# Fitting a nanobody to an arginine-rich surface

How can a binder grip a surface made largely of loops and charged side chains? Such groups are comfortable in water, and covering them costs energy unless they find suitable partners. The site on our target, a DUF4326 domain-containing protein from Pseudomonadota, posed this problem with its mixture of arginines, aspartates and small nonpolar patches.

Target sequence: MNEPTTPFRVQLRRTKGWRMPPNTVKVDRSTRWGNPHPLDAYPREWPVDERRQRAQADFRADLEAGRLDFTAADVRRELWGKNLACWCPLPKPGESDDCHAAVLLEIAGSAGSDLAPQAQKRPDSQDRTTDQ

Starting nanobody: QVKLQQSGGGLVQPGGSLRLSCAASESIFGGYVMGWYRQAPGNQRELVATIDSDDIIDYADSVKGRFTISRDNAKNTVYLQMNNLEPGDTAVYYCNLEVYLGRGRSKKYWGQGTQVTVSS

All structures were computed, as was every verdict on whether a mutation helped, hurt or preserved binding; nothing was measured. Residues are numbered sequentially along each chain, without an antibody numbering scheme.

In the starting model, the binder's CDR2 paired D54 with target R29 and D58 with target R13, while I56 lay against target W87, C88 and P89. From CDR3, Y100 rested on target R29 and S30, and R103 paired with target D69. The binder's framework also reached target R14 and D40. Each trial was compared with the parent sequence, meaning the best design up to that point.

## 1. S53G

We begin in CDR2, where S53G removed the side chain of a serine that only grazed target R29, P38, L39 and D40. The result was a large predicted loss, and the variant could not be placed reliably on the target. Such light contacts hardly explain this, although glycine may have made the loop too flexible.

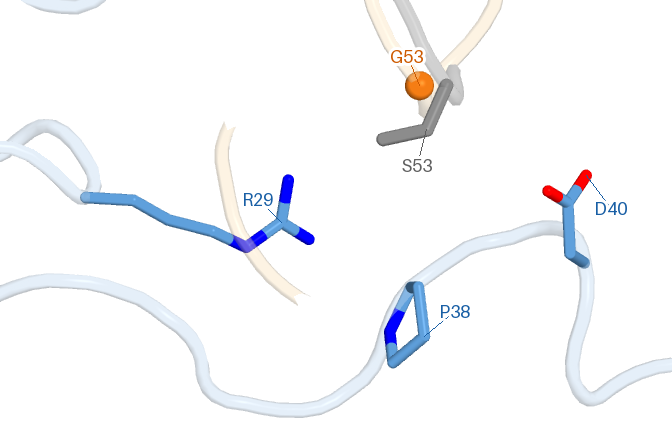
S53G beside target R29, P38 and D40, with the old side chain in gray, the new one in orange and target residues in blue. Here and below, any dashes link polar atoms that lie close in one sampled model; the text goes by what most predictions agree on, which may be fewer bonds.

## 2. D55E

D55E lengthened a CDR2 aspartate that had no steady partner on the target. This variant outperformed the parent sequence in silico, and the mutation was carried forward.

E55 formed a salt bridge with target R51, despite lying near the negative charge of target D40. The extra methylene probably supplied the necessary reach. Elsewhere, binder Y32 gained a hydrogen bond to target D40, and binder S53 gained backbone-to-backbone hydrogen bonds with target L39 and D40, while binder D58 lost its bridge to target R13.

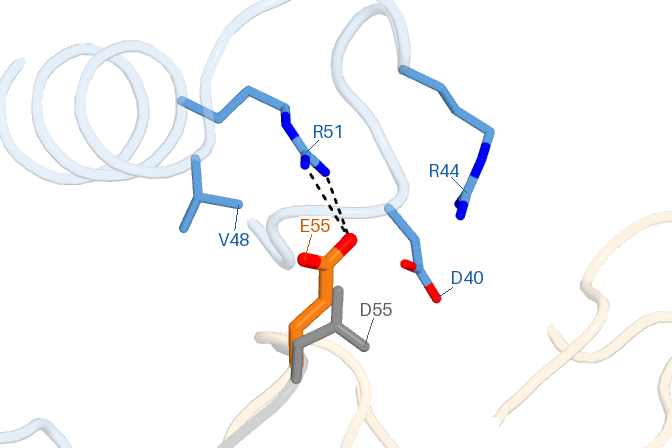
D55E among target D40, R44, V48 and R51.

## 3. D58N

Binder D58 now lay against target R14, pairing with its charge and hydrogen bonding to its backbone. D58N replaced this acid with a neutral amide. The modelled interaction became much weaker, with no dependable binding arrangement. Since asparagine is nearly the same size, the missing charge was the likely cause.

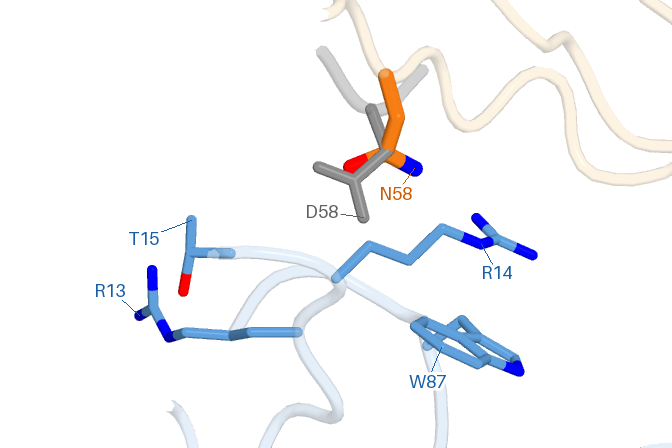
D58N with target R13, R14, T15 and W87.

## 4. E55D/I56Y/Y100F

E55D/I56Y/Y100F shortened the glutamate paired with target R51, enlarged the isoleucine touching target W87, and removed the hydroxyl from the tyrosine on target R29 and S30. Together they were predicted to diminish binding sharply, and no convincing complex emerged. Undoing the earlier gain probably contributed, but the three effects could not be separated.

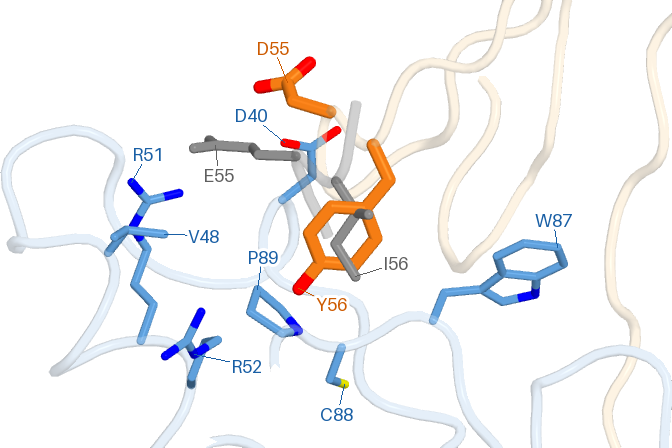
I56Y and E55D near target D40, R51, W87 and P89.

## 5. F29R/G30N/L101E

F29R/G30N/L101E made three binder positions more polar. F29 in CDR1 and L101 in CDR3 had no lasting target contact, and G30 merely brushed target P38. The combination brought a predicted gain and joined D55E in the parent sequence.

The binder's new R29 and N30 only skimmed target P38, and E101 found no steady partner, so the contacts did not explain the gain. Replacing unused hydrophobic side chains may have suited the loops, but no single mutation could be credited.

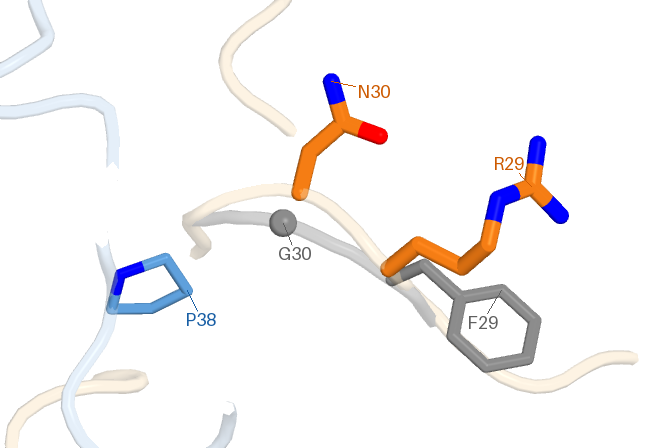
G30N and F29R beside target P38.

## 6. D54V

Binder D54 formed a salt bridge with target R29, and both touched target L39 and hydrogen bonded to its backbone. D54V substituted a branched, nonpolar side chain. In silico, it underperformed by a wide margin and yielded no trustworthy placement. Valine can offer packing, but it presumably left the arginine and the backbone without their polar partner.

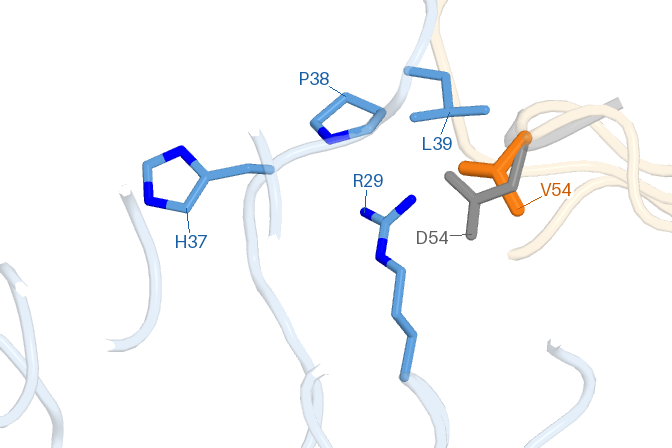
D54V with target R29, H37, P38 and L39.

## 7. I56Y/Y100F/R105S

I56Y/Y100F/R105S again altered the residues resting on target W87 and on target R29 and S30, and also replaced a CDR3 arginine with no steady contact. A large predicted loss followed, without a well-defined complex. Because E55 was retained here, suspicion fell on the pair shared with trial 4. Tyrosine might have crowded position 56, or the Y100 hydroxyl might have mattered, but neither was tested alone.

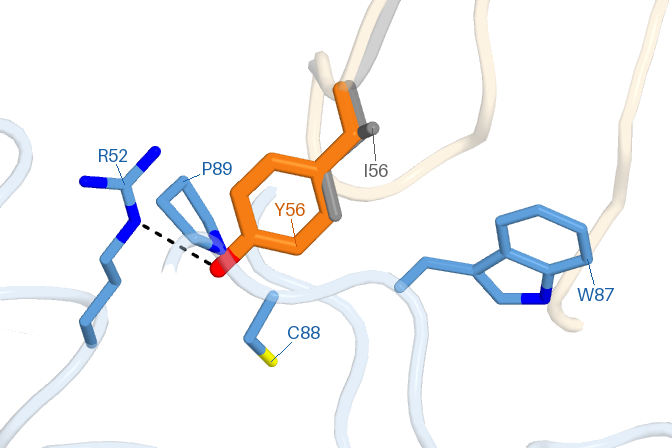
I56Y beside target R52, W87, C88 and P89.

## 8. G31N/I56V/R103Y

G31N/I56V/R103Y involved every CDR. Binder G31 lightly touched target R29 and P38, I56 leaned on target W87, and R103 paired with target D69. The modelled interaction weakened greatly, leaving the binder's position uncertain. Losing the salt bridge was one plausible cause, alongside reduced packing at 56 and added bulk at 31.

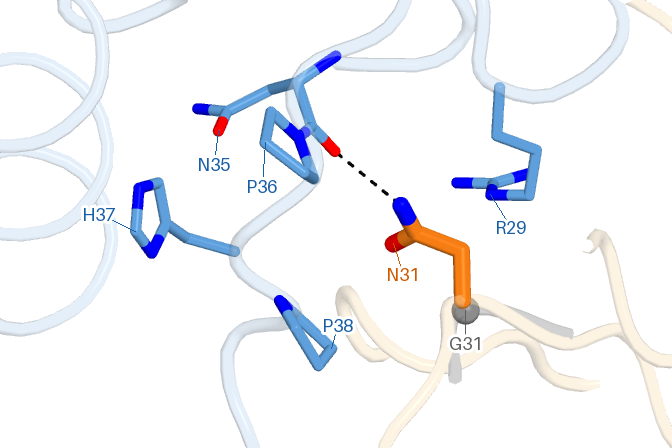
G31N near target R29 and the stretch from N35 to P38.

## 9. R103E

R103E alone reversed the charge of the CDR3 arginine that lay against target D69 in a salt bridge. It was predicted to diminish binding severely. The glutamate remained close to target D69, suggesting that attraction had given way to repulsion. Even on this arginine-rich target, the local partner appeared to dictate the preferred charge.

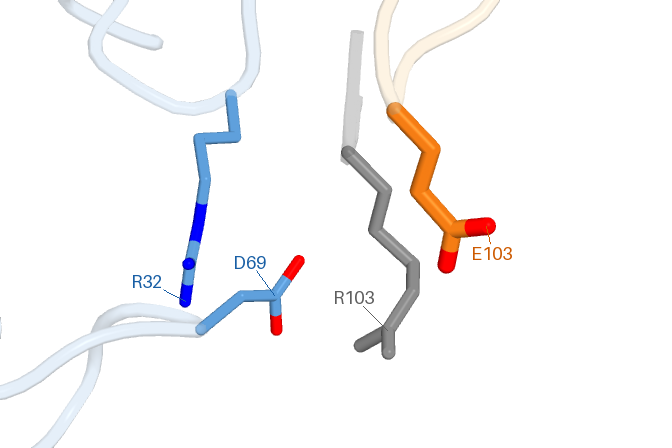
R103E with target R32 and D69.

## 10. S53A/D54I/G104D

S53A/D54I/G104D changed the serine whose backbone bonded to target L39 and D40, the aspartate paired with target R29, and a CDR3 glycine that skirted target residues 29 to 32. The variant heavily underperformed the parent sequence in silico and had no reliable orientation. Isoleucine at 54 probably shared valine's shortcomings, though the other mutations may have added to the loss.

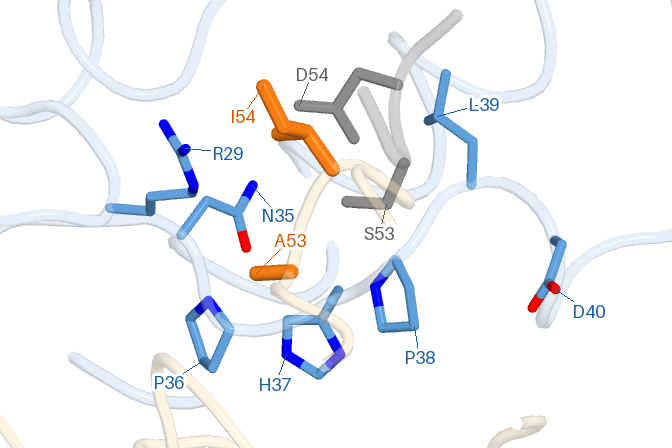
D54I and S53A beside target R29, P38, L39 and D40.

## 11. D54N

D54N was a gentler change to the aspartate contacting target R29 and L39, preserving its size and some capacity for hydrogen bonding. The predicted loss was nevertheless large, and no credible complex formed in the model. Valine, isoleucine and asparagine all lack a negative charge, which pointed to the carboxylate as the important feature.

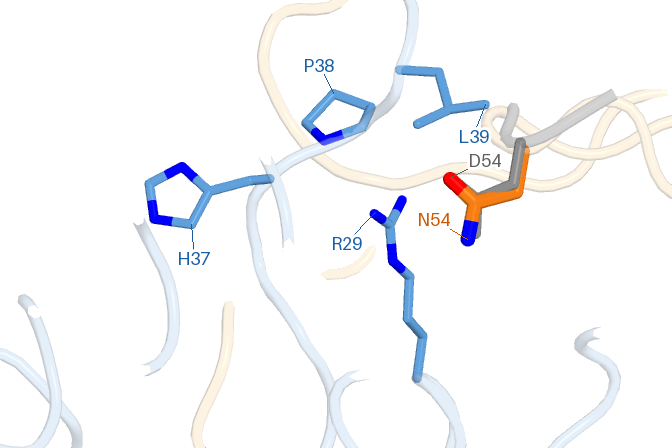
D54N with target R29, H37, P38 and L39.

## 12. Y100I

Y100I exchanged the CDR3 ring lying on target R29 and S30 for a branched aliphatic group. Predicted binding fell steeply, and the binder could not be positioned with confidence. A flat aromatic face can lie along an arginine in a way that isoleucine cannot, which may explain the result, although the hydroxyl was lost too.

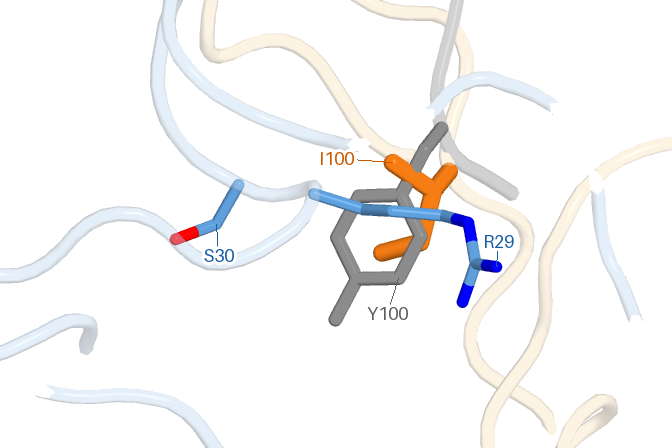
Y100I beside target R29 and S30.

## 13. D58R/R103H/G104N

D58R/R103H/G104N replaced the aspartate that by now simply rested against target R14, the arginine paired with target D69, and the glycine skirting target residues 29 to 32. The modelled interaction got far weaker.

The binder adopted a different pose, in which R58 had no steady contact. H103 touched target L39, R52, C88 and D98, with a backbone hydrogen bond to L39 and a hydrogen bond to D98. N104 lay against target R29, N35 and P38, hydrogen bonding to R29 and the N35 backbone. These new contacts apparently could not compensate for abandoning the earlier arrangement.

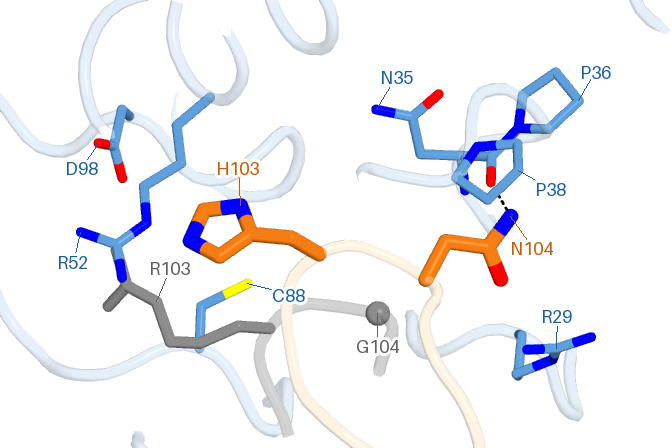
R103H and G104N near target R29, N35, R52, C88 and D98, with the old binder laid onto the new pose.

## 14. Y59P/Y100R/G104E

Y59P/Y100R/G104E put proline in place of a CDR2 tyrosine that grazed target T15. It also introduced charges at Y100, which rested on target R29 and S30, and at G104, which brushed the same loop. The outcome was a large predicted loss.

R100 still touched target R29, now bringing like charges together, and E104 made only faint contact with target S30. The P59 backbone hydrogen bonded to target R13, and binder V33, L47 and I56 gained packing against target R14, T15 and C88, respectively. However, the hydrogen bonds from binder Y32 and S53 to the target's L39–D40 segment disappeared. That loss and the repulsion plausibly outweighed the additions.

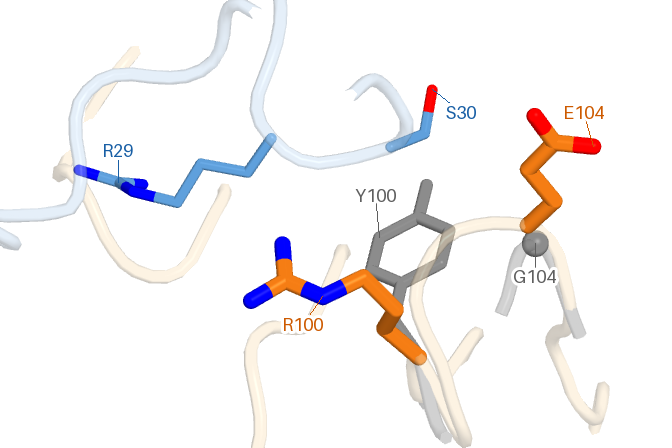
Y100R and G104E near target R29 and S30, with the old binder laid onto the new pose.

## 15. D54E/E55G/I56S

D54E/E55G/I56S lengthened the acid paired with target R29, removed the one paired with target R51, and put a small polar residue where isoleucine met target W87. This variant greatly underperformed in silico, with no clear binding geometry. Keeping a negative charge at 54 was thus insufficient here, perhaps because its reach had changed or because its neighbours' contacts were sacrificed.

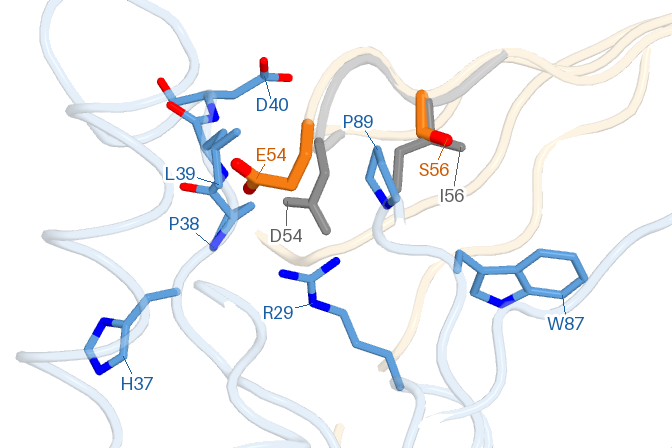
D54E and I56S near target R29, L39, W87 and P89, with the variant laid onto the earlier design's pose.

## The resulting design and the target's preferences

The best design came from trial 5 and carried F29R/G30N/D55E/L101E. It far outperformed the starting nanobody in silico, although its predicted interface was only moderately confident.

Final sequence: QVKLQQSGGGLVQPGGSLRLSCAASESIRNGYVMGWYRQAPGNQRELVATIDSDEIIDYADSVKGRFTISRDNAKNTVYLQMNNLEPGDTAVYYCNLEVYEGRGRSKKYWGQGTQVTVSS

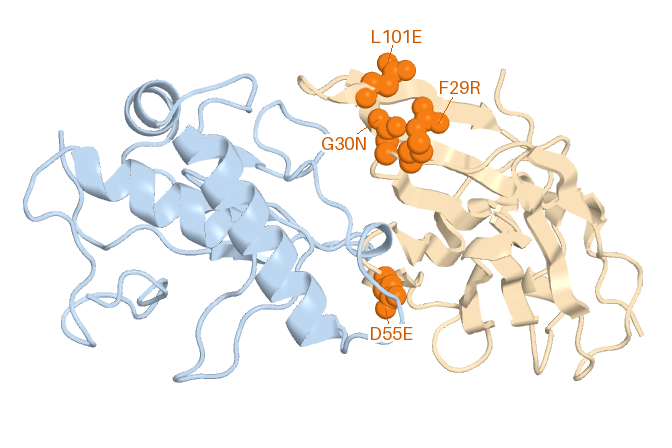
The whole final complex, with the target in pale blue, the binder in pale orange and side chains that differ from the start as orange spheres.

The predictions favored an acidic CDR2, with aspartate at 54 for target R29 and the L39 backbone, glutamate at 55 to reach target R51, and aspartate at 58 beside target R14. They preferred serine to glycine at 53, whose backbone met target L39 and D40, while binder Y32 and R71 also engaged that aspartate. Isoleucine at 56 supplied nonpolar packing against target W87, though its replacements were tested only in combinations.

In CDR3, the predictions favored tyrosine at 100 against target R29 and S30, and arginine at 103 opposite target D69. Polar residues at the binder's peripheral positions 29, 30 and 101 were favored as a group. The changes to avoid, by these predictions, were neutralizing the acids at 54 or 58, putting glycine at 53 or isoleucine at 100, and facing target D69 or R29 with a like charge.